# Reviewing nanobody mutations against a PadR family regulator

The target is a PadR family transcriptional regulator from Nitrospirota, and the sequence shown may cover just one domain.

Target sequence: MNRMRHGQGQCKRRLGGSLELMESCILLTLKKQPGHGYELAKSLDTYGIGKRGLGPLYTILNKMEERGLIKSQWDTNSKNGPARRIYEITEDGLAYLELLVGILQETLKTVSSVIDGFNSNGENGS

Starting nanobody: QVQLQESGGGLVQAGGSLRLSCAASGSDTSGGIMGWYRQAPGKQREFVAISYGDLTTYAGSVKGRFTISRDNAKNTVYLQMNSLEPEDTAVYYCNVILDDQEYWGQGTQVTVSA

The predicted pose of the binder on its target:
Amino acid sequence: MNRMRHGQGQCKRRLGGSLELMESCILLTLKKQPGHGYELAKSLDTYGIGKRGLGPLYTILNKMEERGLIKSQWDTNSKNGPARRIYEITEDGLAYLELLVGILQETLKTVSSVIDGFNSNGENGS
Amino acid sequence: QVQLQESGGGLVQAGGSLRLSCAASGSDTSGGIMGWYRQAPGKQREFVAISYGDLTTYAGSVKGRFTISRDNAKNTVYLQMNSLEPEDTAVYYCNVILDDQEYWGQGTQVTVSA
């Protein structure tokens, strides 16, 4: 009982948090091509993470850059709007992404187990 | 509320070895992402080695020379650094990501002399 709380509340402690999911989406998007912050925000919507419940995207980007997972430079292209940062993934970011995918795979197993438990326990005729 | 304390840094000749330790307190970190980053003067902080459960990853520059390990009973992560080179000279920081919170240690200096 108490061990479950410390070592194994376990399903939830083994799950990647929303930060790991958001970082994975950012790195996957940048693995395909460099992009601006607004393009990254649109990509998060594609993964179903959207603006709802997300932390500040630019705070996450700054922290990822501090860790050397991404890098940025000012895009001074001739658009009449203000200069915007363009982000790209680094070699270290690619290595980190592989770890994050491993975390997501374990999260998927745990989520699937819960869903299967609900469906098999009470499900009739599906 | 997680506090991190690094130790094991120092001065070593090229080709030598050091073992860094990072003791965590305040919470059980066994379910978190734990790892090591380093920062040389005038450079950006860079990833060194990261561990989550049985999963590990290393920066290309240290792969094969450095090994990350964890002792969950002691709430501690280690970095065994072998075949050290002058380019490994940096402040090494312990990092923990737990429950969507990121924690950093104060850093420990590693200096590798030619």
């Amino acid at each position: 009982m108490n061990r479950m709380r410390h070592g194994q509340g376990q399903c939830k402690r083994r799950l990647g948090g929303s930060l790991e999911l958001m970082e994975s989406c950012i790195l996957l998007t940048l693995k395909k091509q460099p992009g601006h912050g607004y393009e990254l925000a649109k990509s998060l919507d594609t993964y179903g993470i959207g603006k709802r419940g997300l932390g500040p995207l630019y705070t996450i980007l700054n922290k990822m850059e501090e860790r050397g997972l991404i890098k940025s430079q000012w895009d001074t292209n001739s658009k009449n709007g203000p200069a915007r940062r363009i982000y790209e993934i680094t070699e270290d970011g690619l290595a980190y992404l592989e770890l994050l995918v491993g975390i997501l795979q374990e999260t998927l197993k745990t989520v699937s187990s819960v869903i299967d438990g609900f469906n098999s326990n009470g499900e009739n005729g599906s | 509320q997680v506090q991190l304390q690094e130790s094991g840094g120092g001065l070593v000749q090229a080709g030598g070895s050091l073992r860094l330790s990072c003791a965590a307190s305040g919470s059980d970190t066994s379910g978190g992402i734990m790892g090591w980053y380093r920062q040389a003067p005038g450079k950006q902080r860079e990833f060194v080695a990261i561990s989550y459960g049985d999963l590990t990853t290393y920066a290309g520059s240290v792969k094969g020379r450095f090994t990350i390990s964890r002792d969950n009973a002691k709430n501690t992560v280690y970095l065994q650094m072998n075949s050290l080179e002058p380019e490994d000279t940096a402040v090494y920081y312990c990092n923990v990501i737990l429950d969507d919170q990121e924690y950093w240690g104060q850093g420990t200096q590693v200096t590798v002399s030619a």

Numbering is sequential along each chain rather than by an antibody scheme. All structures and binding effects here are computed, and confirming them would take experiments.

The site is mostly helical. The target's A95, Y96, L99, G102 and I103 form a largely nonpolar surface, covered by the binder's I33, F47, I50, Y52, L55 and T57. Charged target residues accompany it: E20 lies near the binder's D100, D92 lies near its E46, and R67 pairs with its E102. The starting nanobody is the first running best.

## Trial 1: D to P at position 54

Proline at this CDR2 position ranks lower than the starting design. The binder's D54 has no lasting target contact, and the mutant cannot be placed reliably. Proline may constrain the loop unfavorably, but the contacts offer no explanation.

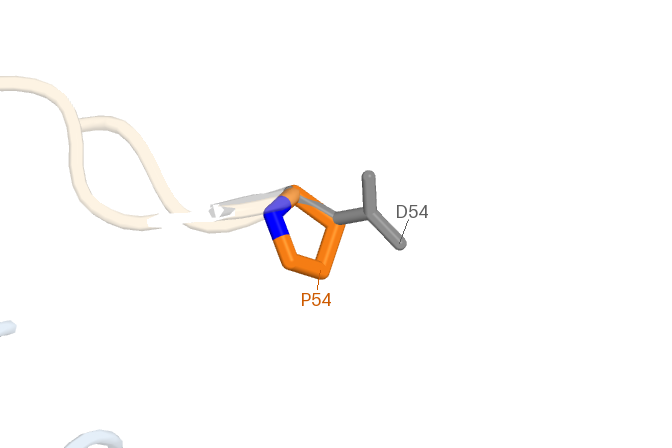
D to P at position 54, with no target residue near enough to draw; close-ups show old side chains gray, new ones orange and target residues blue. Dashes in these pictures mark polar contacts in a single prediction; the discussion ignores those that don't recur across predictions.

## Trial 2: G to A at position 32, I to L at 33, D to G at 100

Together these mutations leave predicted binding about the same. In CDR1, A32 stays out of the interface, while L33 keeps the target's I103 and trades E20 for L99. In CDR3, G100 gives up hydrogen bonds to the target's S18 and L19 but removes a negative charge near E20, effects that may cancel.

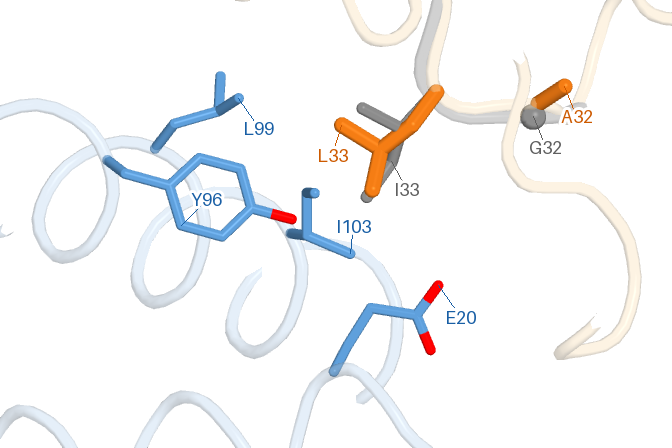
I to L at position 33 and G to A at 32 near target E20, L99 and I103, with the old binder overlaid on the new pose.

## Trial 3: L to M at position 55

Methionine here ranks level with the running best. The binder's L55, in CDR2, rests against the target's G102, and M55 also reaches I103. Either flexible nonpolar side chain appears adequate, and leucine stays.

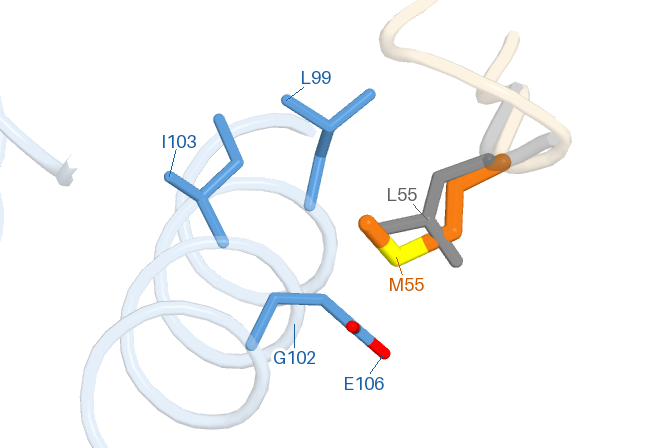
L to M at position 55, beside target L99, G102, I103 and E106.

## Trial 4: G to Q at position 31, I to M at 33, D to Q at 99

Predicted affinity is essentially unchanged by this set. Unlike glycine, Q31 in CDR1 hydrogen bonds to the target backbone at K12 and R13. M33 shifts from the target's E20 and I103 to Y96 and L99, while Q99 in CDR3 only grazes R14. The new contacts bring no net gain.

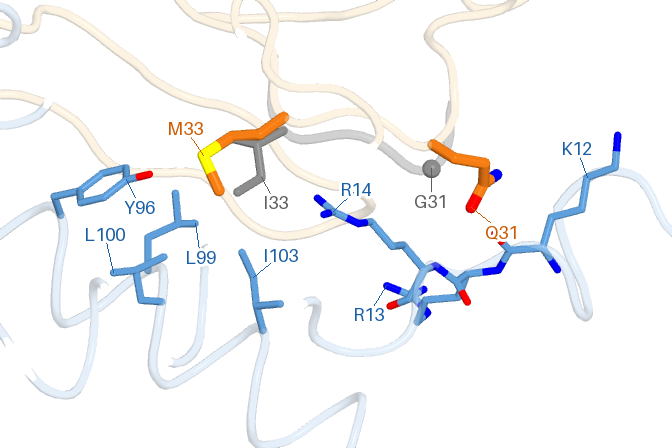
I to M at position 33 and G to Q at 31, with target K12, R13, Y96 and L99.

## Trial 5: G to D at position 31

Aspartate here is predicted to bind about as well as glycine. Where G31 has no steady partner, D31 forms a salt bridge with the target's K12 and a backbone hydrogen bond to R14. Water may compete for these polar interactions, limiting their value.

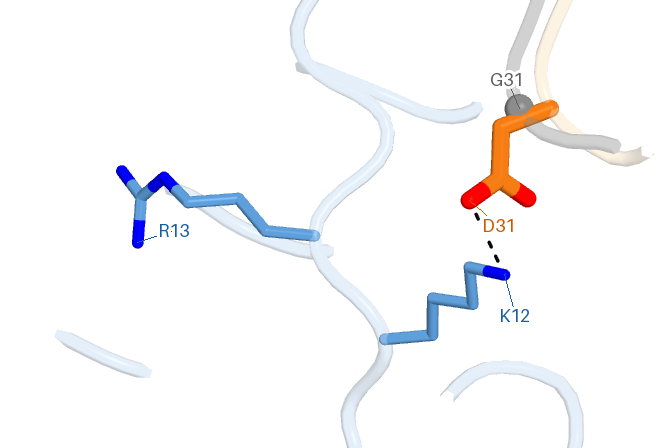
G to D at position 31, beside target K12 and R13.

## Trial 6: D to N at position 28, L to F at 55, L to N at 98

This combination ranks far lower, leaving the starting design as the running best. Of the replaced binder residues, only L55 steadily touches the target, at G102. A rigid ring may fit poorly there, but the mutant has no dependable pose, and the CDR1 and CDR3 mutations could equally be responsible.

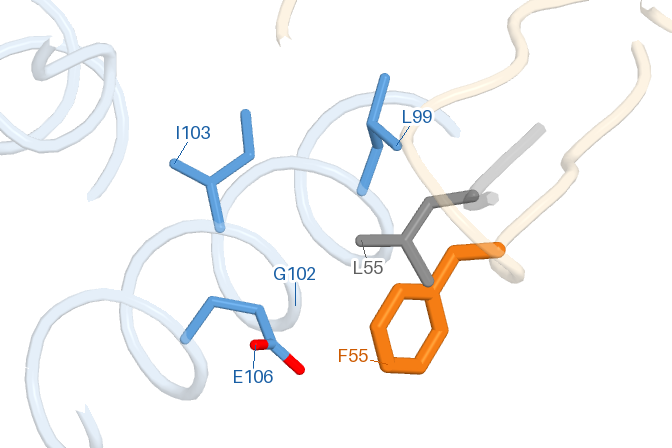
L to F at position 55, near target L99, G102, I103 and E106.

## Trial 7: G to D at position 31, D to P at 54, I to R at 97

The triple mutant is predicted to bind better and becomes the running best. In CDR3, I97 only brushes the target, whereas R97 forms salt bridges with its E20 and E23, hydrogen bonds to Y96 and lies against L19. A long, positive side chain suits this acidic patch, despite the target's nearby R67.

D31 pairs with the target's R13, P54 makes no steady contact, and the binder's W104 loses its contact with R67. Since D31 alone is neutral and P54 alone ranks lower, R97 is the likeliest contributor, though this trial does not isolate it.

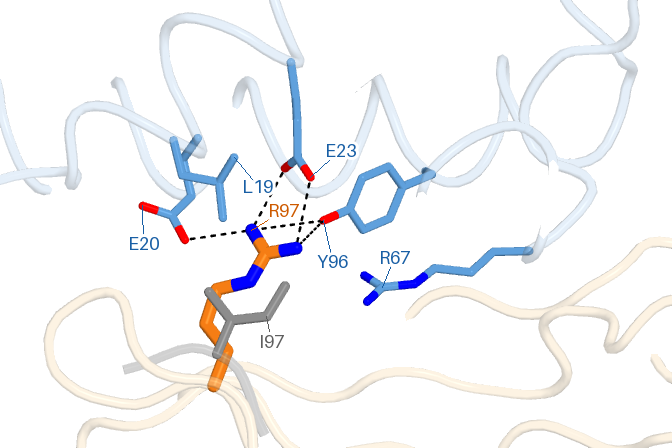
I to R at position 97, among target L19, E20, E23, R67 and Y96.

## Trial 8: R to Y at position 97

With tyrosine here, predicted binding is far weaker than for the running best. The mutant's placement is too uncertain to assign contacts. An uncharged ring cannot reproduce arginine's salt bridges to the target's E20 and E23, which plausibly explains the drop.

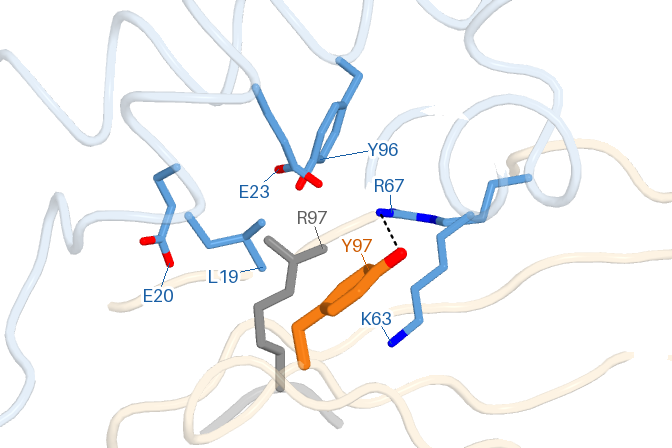
R to Y at position 97, with target L19, E20, E23, R67 and Y96.

## Trial 9: A to K at position 59

Lysine at this CDR2 position is predicted to bind more tightly and is carried forward. The binder's A59 scarcely reaches the target's D92, while K59 forms a salt bridge with it. The positive charge may also ease repulsion between D92 and the binder's E46.

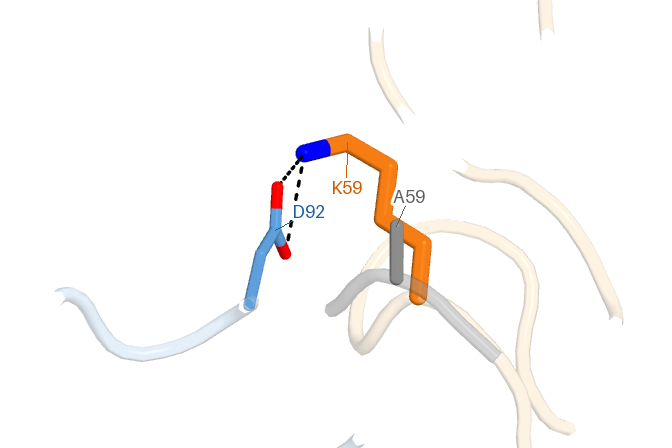
A to K at position 59, next to target D92.

## Trial 10: L to S at position 55

Serine here lowers predicted affinity, so leucine stays. L55 covers the target's G102, whereas S55 only skims L99, and the binder's T57 no longer packs against A95. A small polar side chain probably leaves this nonpolar stretch of helix poorly covered.

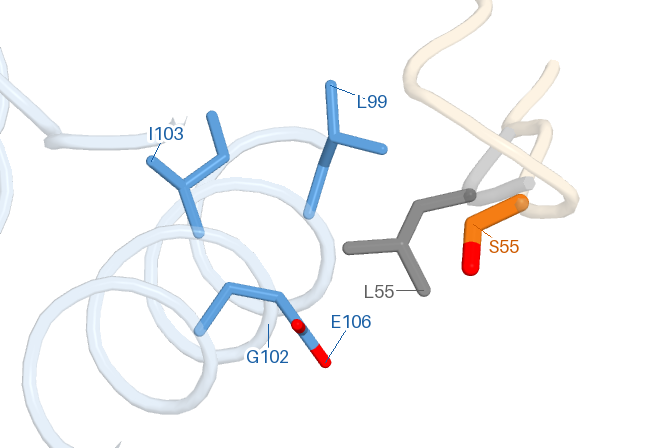
L to S at position 55, facing target L99, G102, I103 and E106.

## Trial 11: I to L at position 33

Leucine here ranks higher and joins the running best. Both isomers sit against the target's E20 and I103, so the contacts do not explain the gain. Branching farther from the backbone may simply give a better fit.

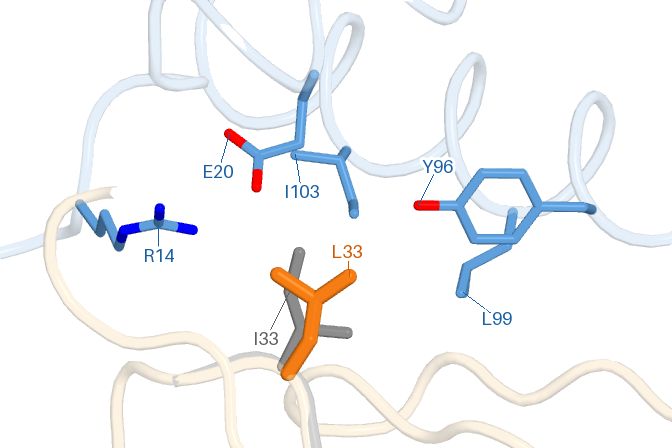
I to L at position 33, near target E20, Y96, L99 and I103.

## Trial 12: D to Y at position 100

Tyrosine at this CDR3 position is predicted to bind worse and is not kept. D100 hydrogen bonds to the target's S18, while Y100 lies against S18 and L19 and bonds to the L19 backbone. Removing the negative charge near the target's E20 is not enough, perhaps because the ring is awkward to accommodate.

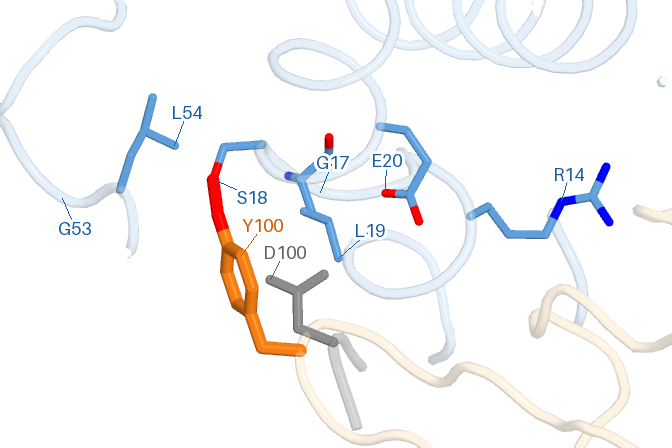
D to Y at position 100, beside target G17, S18, L19 and E20.

## Trial 13: L to I at position 33, P to D at 54, K to A at 59

Restoring these starting residues weakens predicted binding, and the running best stands. A59 loses the salt bridge to the target's D92, I33 keeps the same partners as leucine, and position 54 remains without steady contact. The result agrees with the single mutations at 33 and 59 but leaves the value of P54 unresolved.

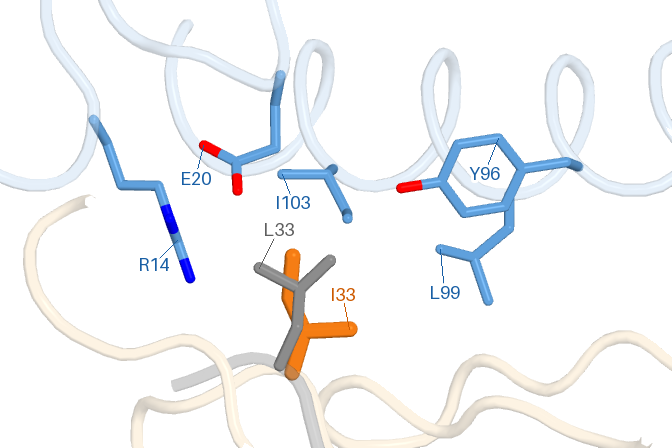
L to I at position 33, with target E20, Y96, L99 and I103.

## Trial 14: T to V at position 57, Y to D at 58, K to R at 59

This CDR2 variant ranks far lower. V57 still touches the target's A95 and L99 but lacks the hydroxyl that bonds to the A95 backbone. D58 loses tyrosine's faint contact with A95, while R59 preserves the salt bridge to D92. The missing hydrogen bond or the new acid may be responsible, but neither is tested alone.

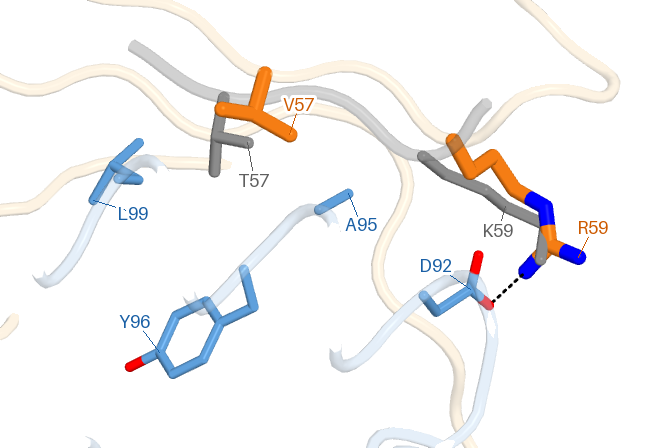
T to V at position 57 and K to R at 59, along target D92, A95, Y96 and L99.

## Trial 15: L to Y at position 33, I to F at 50, L to G at 55

Predicted affinity is far lower with these mutations, and no trustworthy pose emerges. In the running best, L33 meets the target's E20 and I103, I50 meets Y96 and L99, and L55 meets G102 and I103. The rings may crowd this surface while glycine leaves part of it bare.

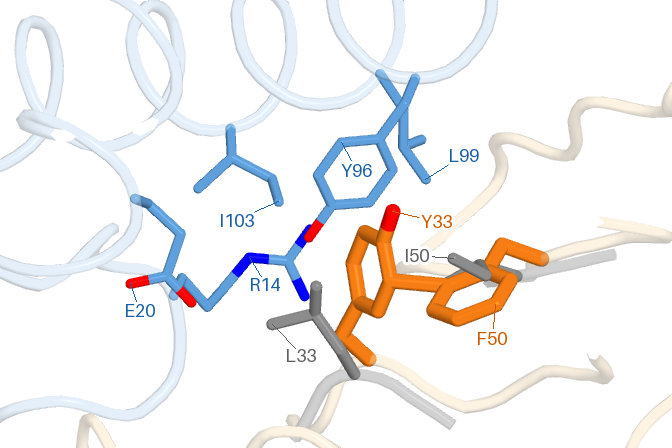
L to Y at position 33 and I to F at 50, near target E20, Y96, L99 and I103.

## Trial 16: I to V at position 50, Y to R at 52, D to S at 99

This set ranks about even with the running best and is not adopted. In CDR2, V50 retains the target's Y96 and L99, and R52 retains I103, presumably through its nonpolar stem. Binder position 99 has no steady contact either way. The binder's L33 loses I103 without an evident net cost.

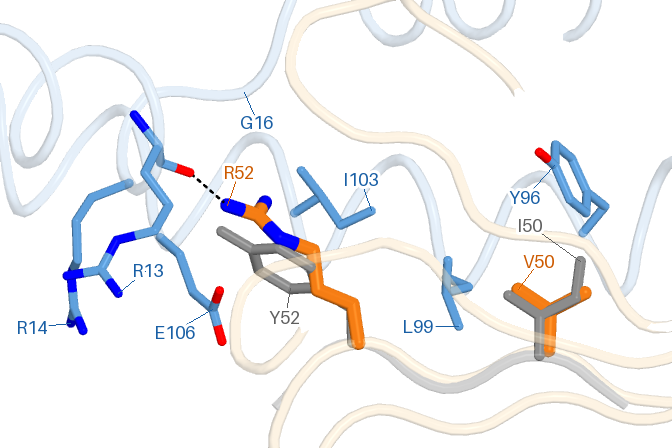
Y to R at position 52 and I to V at 50, with target R14, Y96, L99 and I103.

## Trial 17: R to I at position 97

Returning to isoleucine makes predicted binding far weaker. The salt bridges to the target's E20 and E23 and the hydrogen bond to Y96 disappear, leaving only glancing contacts. The binder's W104 regains the target's R67 but does not compensate. This single reversal shows how heavily the running best depends on R97.

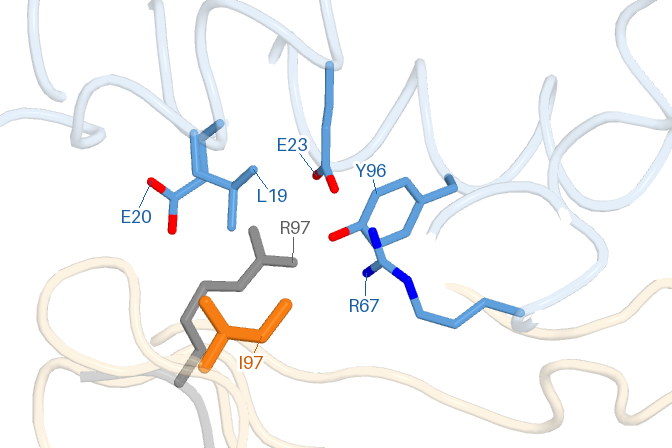
R to I at position 97, among target L19, E20, E23, R67 and Y96.

## Trial 18: I to V at position 50, Y to I at 52, K to F at 59

This variant is predicted to bind far more weakly. V50 keeps the target's L99 but loses Y96, and I52 still meets I103. F59 rests against D92 and Y96 with no salt bridge. The binder's F47 also loses D92 and A95, and its L33 loses I103. Both the missing charge and the looser packing may contribute.

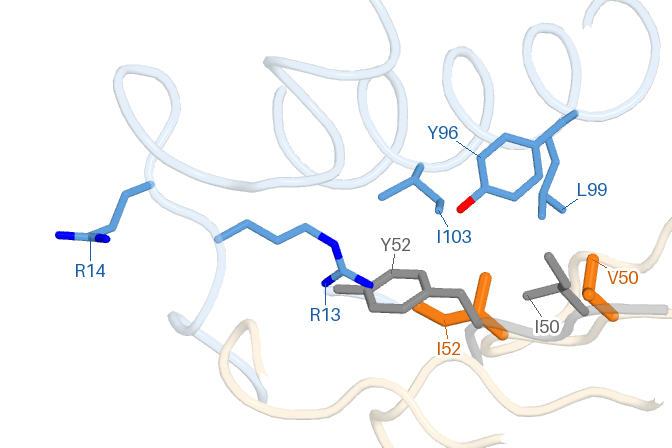
Y to I at position 52 and I to V at 50, near target R14, Y96, L99 and I103.

## The final design and what the target wants

The overall best is the design from trial 11, which ranks far higher than the start and has a moderately confident predicted interface. It carries G to D at position 31, I to L at 33, D to P at 54, A to K at 59 and I to R at 97.

Final nanobody: QVQLQESGGGLVQAGGSLRLSCAASGSDTSDGLMGWYRQAPGKQREFVAISYGPLTTYKGSVKGRFTISRDNAKNTVYLQMNSLEPEDTAVYYCNVRLDDQEYWGQGTQVTVSA

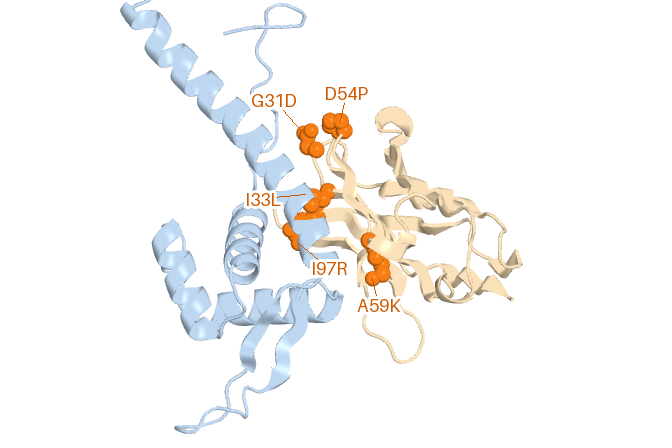
The final complex, with the target pale blue, the binder pale orange and side chains that differ from the start as orange spheres.

The predictions favor long, positive binder side chains that reach the target's acids: R97 for E20 and E23, and K59 for D92. Over the target's nonpolar helix, they favor medium-sized aliphatic residues, namely L33, I50 and L55, with methionine tolerated at 55.

The best design also retains T57, whose hydroxyl bonds to the target's A95 backbone, along with F47 against A95, Y52 against I103, and Y37 and E102 at R67, although none is tested alone. The binder's D31 and P54 are carried along without a demonstrated benefit of their own.

The predictions argue against isoleucine or tyrosine at binder position 97, serine at 55 and tyrosine at 100. Aromatic residues at 33, 50, 55 and 59 also warrant caution, though that evidence comes only from combined mutations.